Biochemist: Let's start with the surface our binder covers. The target is a cupin type-2 domain-containing protein from Bacteria, and a 76-residue, four-helix minibinder lies across its N-terminal helix, nearby strand edges and loops, and its C-terminal tail. Here are the two chains.
Target: MFTRYLLAAAFAALSITASADDKPAGKVTVVFDRPIPNIPGKSMKGVVVEYGPGAASPAHTHPKTAFIYATVLEGSFRIKIKDKPEKIYNVGENFVEEPGSVHEVSANASDTQPARLLAVFVLDSDEKVLVTPIGK
Starting binder: NPFSKKEIDEALNLVEKLGKQKDAKKLIQVARFFQKYAKAGSKGANRVFIKALLYLRELAKTDDEVLETYEEFVPI

Structure prediction before any mutation:
Amino acid sequence: MFTRYLLAAAFAALSITASADDKPAGKVTVVFDRPIPNIPGKSMKGVVVEYGPGAASPAHTHPKTAFIYATVLEGSFRIKIKDKPEKIYNVGENFVEEPGSVHEVSANASDTQPARLLAVFVLDSDEKVLVTPIGK
Amino acid sequence: NPFSKKEIDEALNLVEKLGKQKDAKKLIQVARFFQKYAKAGSKGANRVFIKALLYLRELAKTDDEVLETYEEFVPI
Repeated sequence: MFTRYLLAAAFAALSITASADDKPAGKVTVVFDRPIPNIPGKSMKGVVVEYGPGAASPAHTHPKTAFIYATVLEGSFRIKIKDKPEKIYNVGENFVEEPGSVHEVSANASDTQPARLLAVFVLDSDEKVLVTPIGK
Repeated sequence: NPFSKKEIDEALNLVEKLGKQKDAKKLIQVARFFQKYAKAGSKGANRVFIKALLYLRELAKTDDEVLETYEEFVPI
């Protein structure tokens, strides 16, 4: 009983005292989402992702049929795709995530500057949620 | 490790209850609370954080506001 009340009270108190510093890892904006007119059942979706300084996403996967092209618009990103070497990508550089790949590291490479990338998905049109976190 | 095993187990049970109740607002509060401890390396906090996110992922399929917040936790 006491432990449950303490946890519930801590959650409530922390929610009240949460500040802008407790923001999620990044901001995701859909900038393009259309069915591909000559490929039935597939859509192209463009997403701009903004990472604040030092921000990182949890390890995750994407829909199993999604093919993703990403390019850096601002700053730099540290990216590790399973079975590929970890690399830092700068403005104008690009990478891909093959269907079924695992995105092990996704982080702003700077502790002081923001970063932005464009990710373009080709995937089944009925896919709405683009990421699934991986955890132990 | 700031959390005992008992505290982690209770948090996991709370997340399961909130998930079954489809309480997105409280699931988001739990995810925000445990996120910083997961980032700091707490394995127990990470388990609670990921479980809350998996419930939010299911709710995001039919709720665009939940989807927006969920994607901010797990940006591409």

Structural biologist: One caution: the poses and every effect on binding we discuss come from a structure prediction model, not from a laboratory test. Whether any of these designs really binds is unknown.

Biochemist: First edit: L67I. Binder L67, in helix 4, lies against target K128 and V129. Would swapping the best design so far for this mutant improve our hit?

Structural biologist: No, a setback is predicted, so the starting design stays. I67 still meets K128 and V129, though binder I76 loses target L130. Both side chains are greasy and equal in size, so the branched shape may simply suit this spot less well.

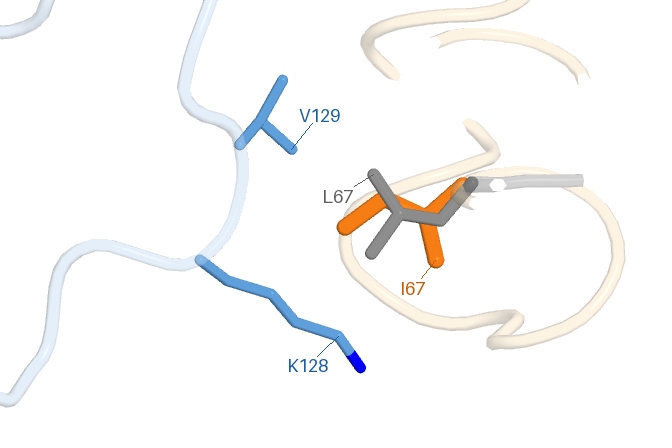
L67I beside target K128 and V129, with the old side chain in gray, the new one in orange and the target's residues in blue. These views use one predicted model apiece and draw its polar contacts as dashes; the text goes by what most predictions agree on, which may be fewer bonds.

Biochemist: Next, L54F+K61F, both in helix 3. L54 rests on target P133, and K61 uses its backbone to hydrogen-bond K128. Would the pair strengthen the binder's grip?

Structural biologist: No, predicted binding stays roughly where it was, and the starting design is kept. F54 adds T132 to P133, and F61 keeps the backbone bond while touching V129. Binder I76 again loses L130, which may offset the extra aromatic contact.

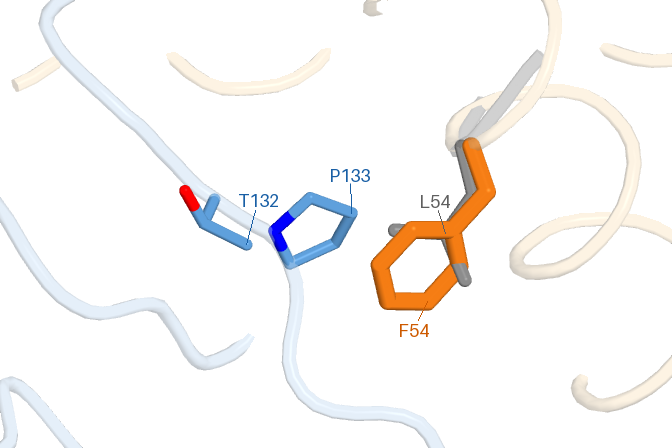
L54F next to target T132 and P133.

Biochemist: Now E7A, in helix 1, where E7 only grazes target L7. Would this mutant bind weaker than the best design so far, or stronger?

Structural biologist: Probably neither; the two are predicted to be roughly equal, and we carry nothing forward. A7 has no lasting contact with the target. There was little contact to lose, which likely explains the flat result.

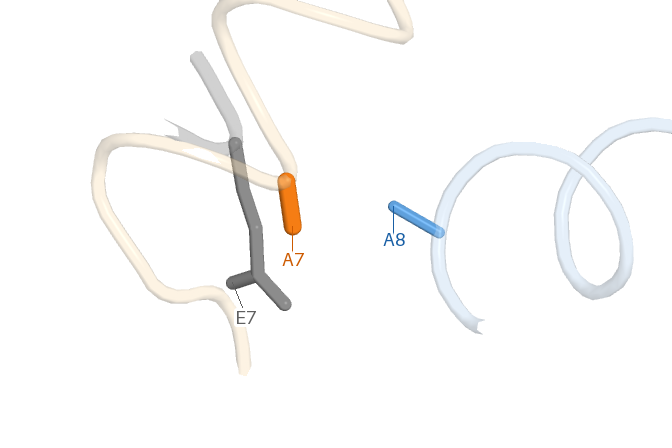
E7A, drawn with target A8.

Biochemist: Then R57V+I76N. R57, in helix 3, lies along target V129 and T132 and hydrogen-bonds T132 and the backbone of V131. I76, in the C-terminal loop, sits among V47, H62, F121 and L130, with a backbone bond to S106. Does the mutant lose or gain affinity?

Structural biologist: It loses affinity by a wide margin in the prediction, so the starting design stays. The model can't place this mutant reliably, so no new contacts can be read. Valine's side chain can't hydrogen-bond, and asparagine is polar among greasy neighbors; either could hurt, and the pair can't be separated.

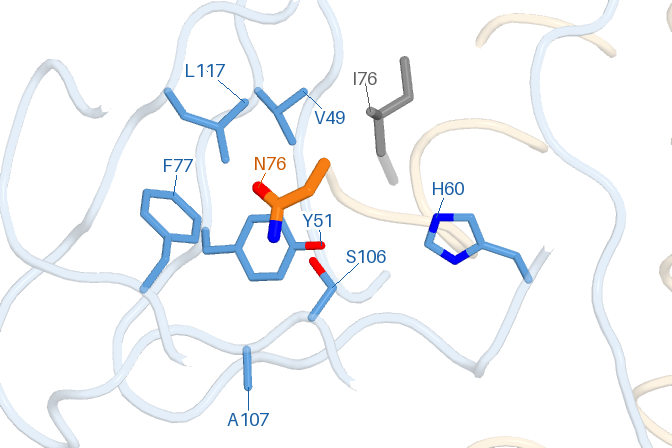
I76N laid onto the earlier design's pose, near target V49, Y51, H60 and L117.

Biochemist: Four edits together: F34M+I50V+Y70Q+I76V. F34 has no steady contact. I50 meets target P133 and G135, Y70 meets V129 and V131 and bonds to the backbone of V131, and I76 sits as before. Does this raise binding?

Structural biologist: It doesn't; predicted binding drops sharply, and the starting design remains. Again there is no trustworthy pose. I50V and I76V trim greasy side chains and Y70Q removes an aromatic ring, so lost greasy contact is a fair guess, with no single edit to blame.

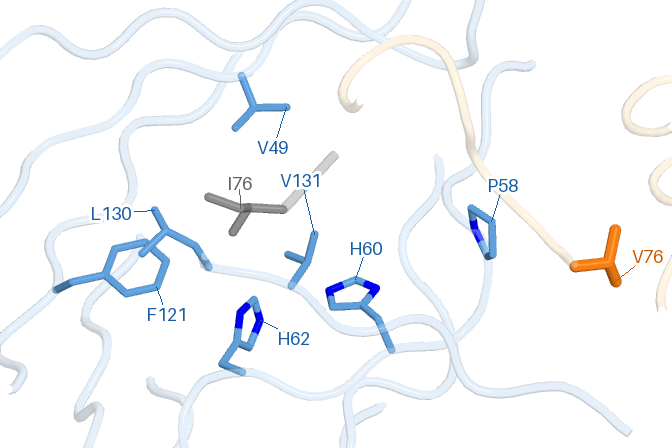
I76V laid onto the earlier design's pose, near target V49, H62, F121 and L130.

Biochemist: E7D+F34P+Q35M+T62S next. E7 grazes target L7, Q35 brushes K23, P24 and A25, and F34 and T62 have no steady contact. Is binding diminished?

Structural biologist: Yes, diminished, by prediction; the starting design stands. M35 gains firmer contact with D22, K23 and P24, and binder A11 reaches F11. But I50 loses G135, and P75 loses its backbone bond to Y51. Proline fits poorly inside a helix, so F34P is a suspect, not a proven cause.

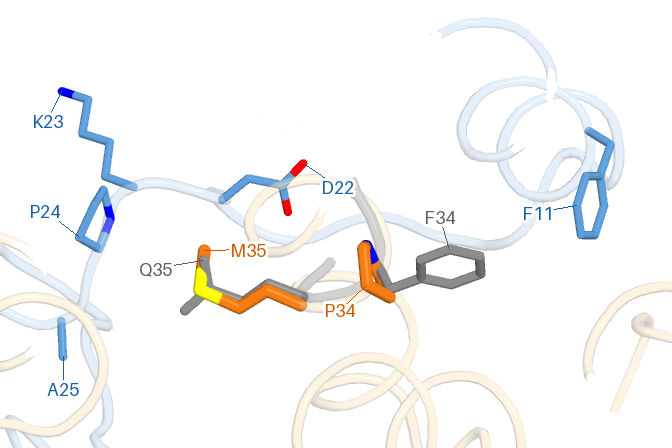
Q35M and F34P near target F11, D22, K23 and P24.

Biochemist: K36T+R57Q+A60I+D64E. K36 touches nothing steadily, R57 has the contacts we described, A60 lightly touches target K128 and V129, and D64 forms a salt bridge with K128. Would this mutant improve our hit?

Structural biologist: No, a large setback is predicted, and the starting design is kept. No dependable pose emerges. Glutamine lacks arginine's charge and length, which may matter at 57, but the four edits can't be untangled.

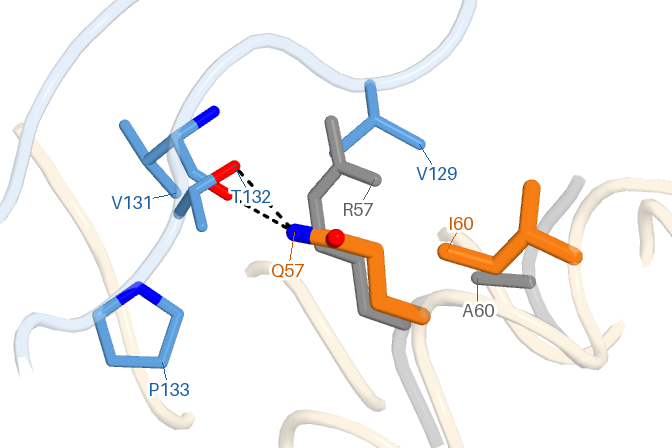
R57Q and A60I near target V129, V131, T132 and P133.

Biochemist: V74A+P75N, at the end of helix 4 and the loop after it. V74 touches target P58, H60 and V131. P75 lies on A25, G26, Y51 and S57, with backbone bonds to Y51 and S57. Would these edits strengthen the grip?

Structural biologist: No, they are predicted to weaken it greatly, so we stay with the starting design. The mutant's pose is too uncertain to read. Both edits remove greasy surface, a plausible cause that they share.

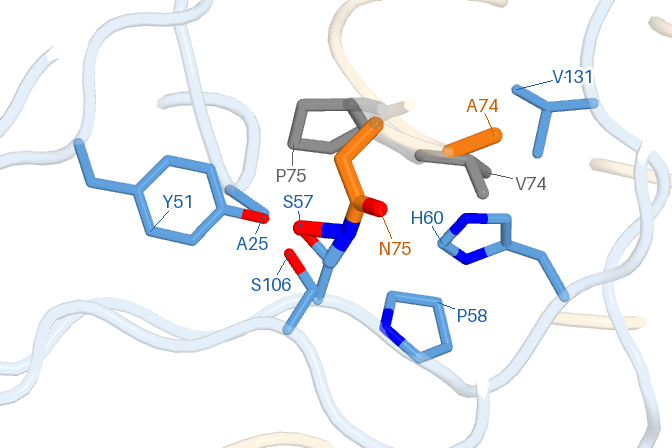
P75N and V74A near target A25, Y51, P58 and H60.

Biochemist: E10Y+Q35F+L67F+E72W. E10 lies against target T3, Q35 brushes K23, P24 and A25, and L67 covers K128 and V129. E72 touches P24 and G26 and pairs backbone to backbone with A25 and G26. Weaker or stronger?

Structural biologist: Weaker, most likely, and by a lot; the starting design holds. The model offers no reliable placement. Four bulky aromatics arrive at once, so crowding is possible, but nothing shows where.

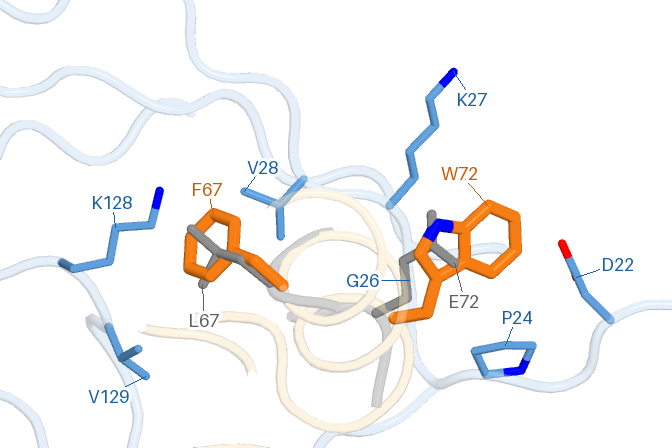
E72W and L67F near target P24, G26, K128 and V129.

Biochemist: F34M+E71R. F34 has no steady contact, while E71, in helix 4, rests on target V28. Does this mutant lose or gain affinity?

Structural biologist: It is predicted to lose affinity, so nothing changes in the best design so far. R71 still meets V28 but now sits near target K45, and two positive charges repel, a likely handicap. Binder P75 also loses G26 and its backbone bond to Y51, while M34 only brushes L7 and I76 gains V49.

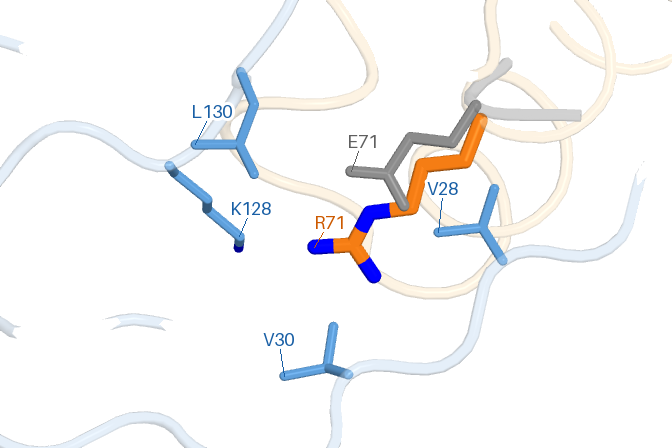
E71R near target V28, V30, K128 and L130.

Biochemist: Q35E+E72Q. Q35 brushes target K23, P24 and A25; E72 has the P24, G26 and backbone contacts I listed. Does the pair raise binding?

Structural biologist: It doesn't; binding is predicted to be flat, and the starting design stays. E35 only skims A25, and Q72 keeps P24 but loses G26 and the backbone pairing. Binder K39 gains a hydrogen bond to the backbone of A56, which may compensate.

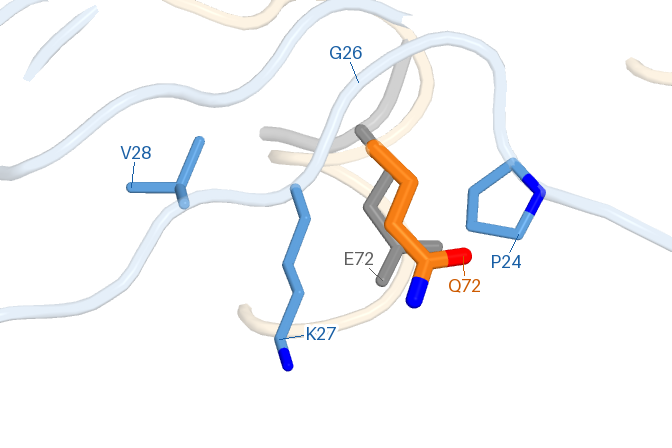
E72Q near target P24, G26, K27 and V28.

Biochemist: A60V alone. A60, in helix 3, lightly touches target K128 and V129. Is binding diminished?

Structural biologist: Yes, by prediction, and A60 stays. V60 presses on V129, but R57 loses its bond to the backbone of V131 and L67 loses K128. The added bulk may disturb those neighbors.

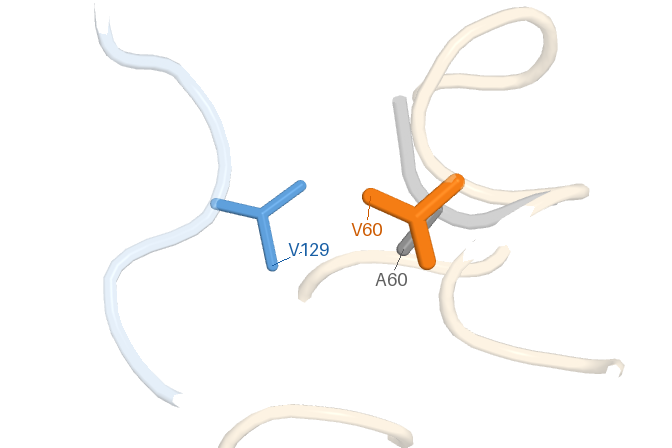
A60V beside target V129.

Biochemist: L14E+I76F. L14, in helix 1, touches target F11; I76 sits among V47, H62, F121 and L130, with its backbone bonded to S106. Would this mutant improve our hit?

Structural biologist: Yes, an improvement is predicted, and this mutant becomes the best design so far. F76 reaches V49, H62, I68, A70, F95, H103, L117, A119 and F121, with backbone bonds to Y51 and S106. E14 only skims L7 and F11. The larger aromatic ring probably fills the greasy pocket better, though the edits weren't tested apart.

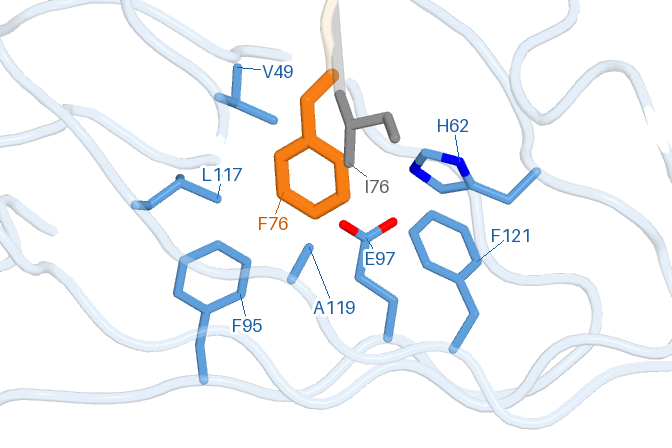
I76F among target V49, H62, F95, L117 and F121.

Biochemist: On that new background, I50L+K61E+E72K+F76V. I50 lightly touches target P58, P133, I134 and G135. K61 has its backbone bond to K128, E72 meets P24 and pairs with the backbone of G26, and F76 fills the pocket. Would this strengthen the grip?

Structural biologist: No, it is predicted to weaken it, so the design with E14 and F76 stays. L50 settles on P133 and G135, E61 trades the backbone bond for V129, and K72 merely skims P24, A25 and G26. V76 meets fewer pocket residues, so its smaller size may contribute.

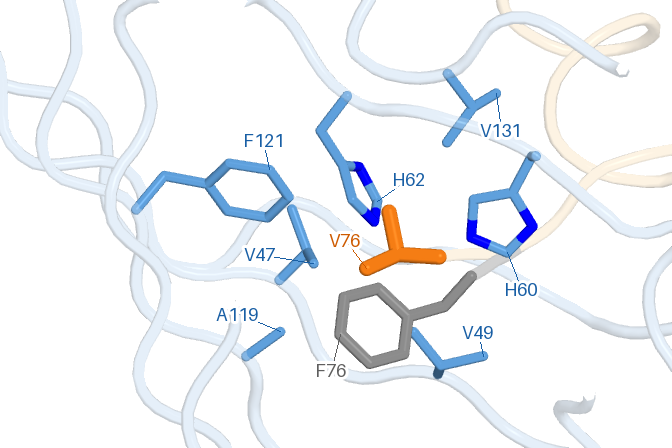
F76V near target V47, H62, F121 and V131.

Biochemist: N46R+V74M. N46, in helix 3, lightly touches target K136; V74 meets P58, H60 and V131. Weaker or stronger?

Structural biologist: Weaker, most likely, according to the prediction, so neither edit is kept. Yet R46 gains bonds to the backbone of I134 and K136, and M74 adds P133. The contacts don't explain this result.

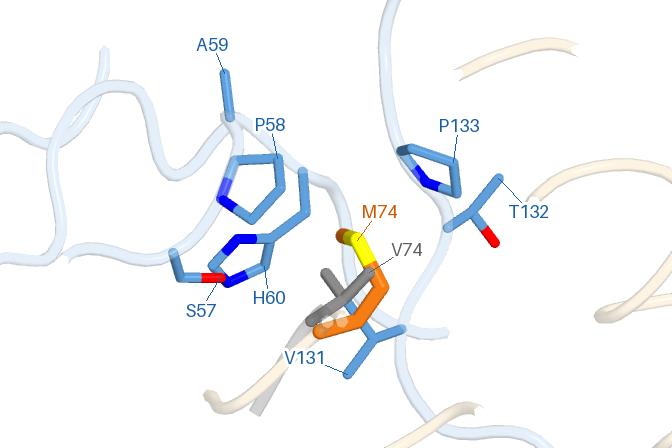
V74M near target P58, H60, V131 and P133.

Biochemist: V74M returns in R47E+E71Y+F73L+V74M. R47 has no steady contact in this background, E71 rests on target V28, F73 grazes S57 and P58, and V74 is as before. Loss or gain of affinity?

Structural biologist: A gain is predicted, and all four edits carry forward. Y71 covers V28, L130 and V131 and bonds to the backbone of L130; M74 again adds P133. E47 and L73 have no steady contact. F76 gains H60 but loses V49 and its backbone bond to S106. Tyrosine's ring and hydroxyl suit both kinds of contact at 71, but the credit belongs to the group.

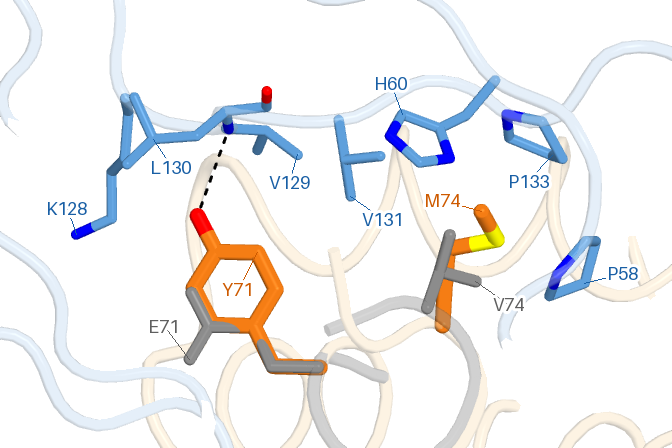
V74M and E71Y near target P58, H60, L130 and V131.

Biochemist: F3L+A60K. F3, in the N-terminal loop, now rests on target L6, and A60 lightly touches K128 and V129. Does this raise binding?

Structural biologist: It doesn't; predicted binding falls steeply, and the best design so far is unchanged. No reliable pose is available. K60 would bring a positive charge toward K128, a possible source of repulsion, but F3L can't be excluded.

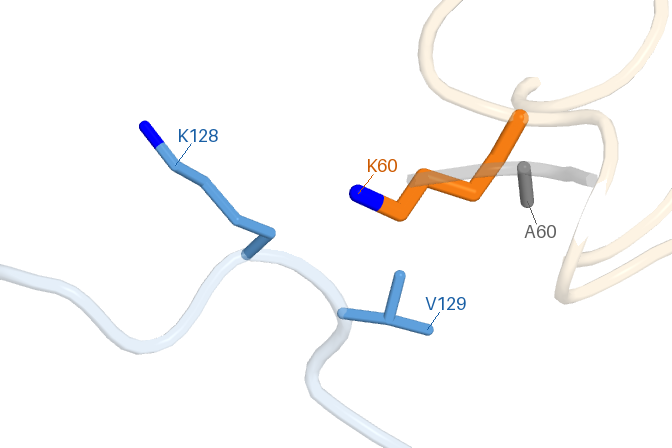
A60K near target K128 and V129.

Biochemist: P75I alone. P75 touches target G26, Y51 and S57, with a backbone bond to S57. Is binding diminished?

Structural biologist: No, it is predicted to be enhanced, and P75I joins the best design so far. I75 covers A25, G26, K27 and Y51. Binder K39 bonds to the backbone of G54, and the backbones of M74 and F76 bond to S57 and A56. E7 loses F2, and F76 loses V28 and H60. Isoleucine's larger greasy side chain is a likely help.

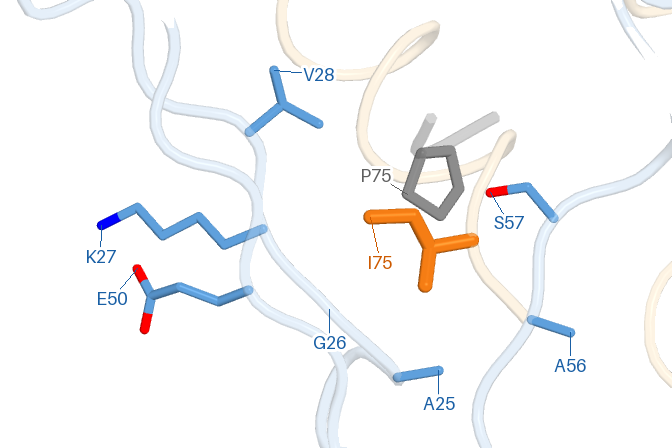
P75I, with the old binder laid onto the new pose, near target A25, G26, K27 and S57.

Biochemist: So where do we finish?

Structural biologist: With that last mutant, the overall best, predicted to bind far better than the start. It carries L14E, R47E, E71Y, F73L, V74M, P75I and I76F.
Final binder: NPFSKKEIDEALNEVEKLGKQKDAKKLIQVARFFQKYAKAGSKGANEVFIKALLYLRELAKTDDEVLETYYELMIF

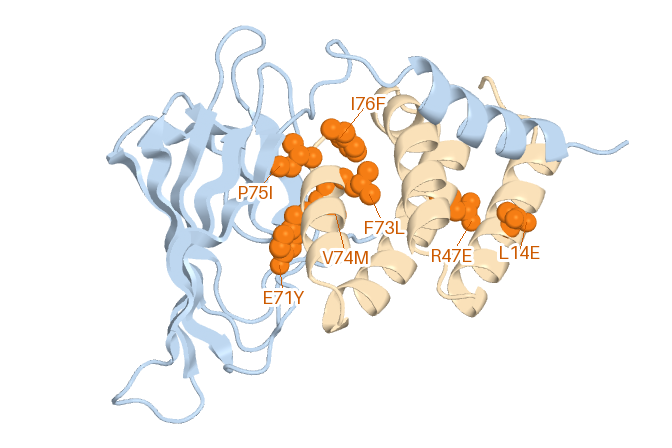
The whole final complex, with the target in pale blue, the binder in pale orange and the side chains that differ from the start as orange spheres.

Biochemist: What does this target want from a binder?

Structural biologist: The predictions favor a greasy C-terminal end. Isoleucine at 75 is the clearest gain, because it was tested alone. Phenylalanine at 76 looks better than smaller or polar choices, though always in combination; in the final pose it rests on A56, S57 and P58, so deep pocket filling isn't its only role.

In helix 4, keep L67, since even isoleucine is predicted to cost affinity. Tyrosine at 71 looks promising, while arginine there risks repulsion from K45. Methionine at 74 has mixed results.

In helix 3, keep R57 for its hydrogen bonds near V131 and T132; both replacements came in much weaker groups. Keep alanine at 60: valine alone hurts, and isoleucine and lysine appear only in losing groups. I50, L53 and L54 give the greasy cover P133 seems to favor, and D64 offers K128 an opposite charge.

Avoid polar side chains in greasy spots, extra bulk at 60 and positive charge near the target's lysines. And don't simply count contacts: N46R+V74M adds several and is still predicted to bind worse.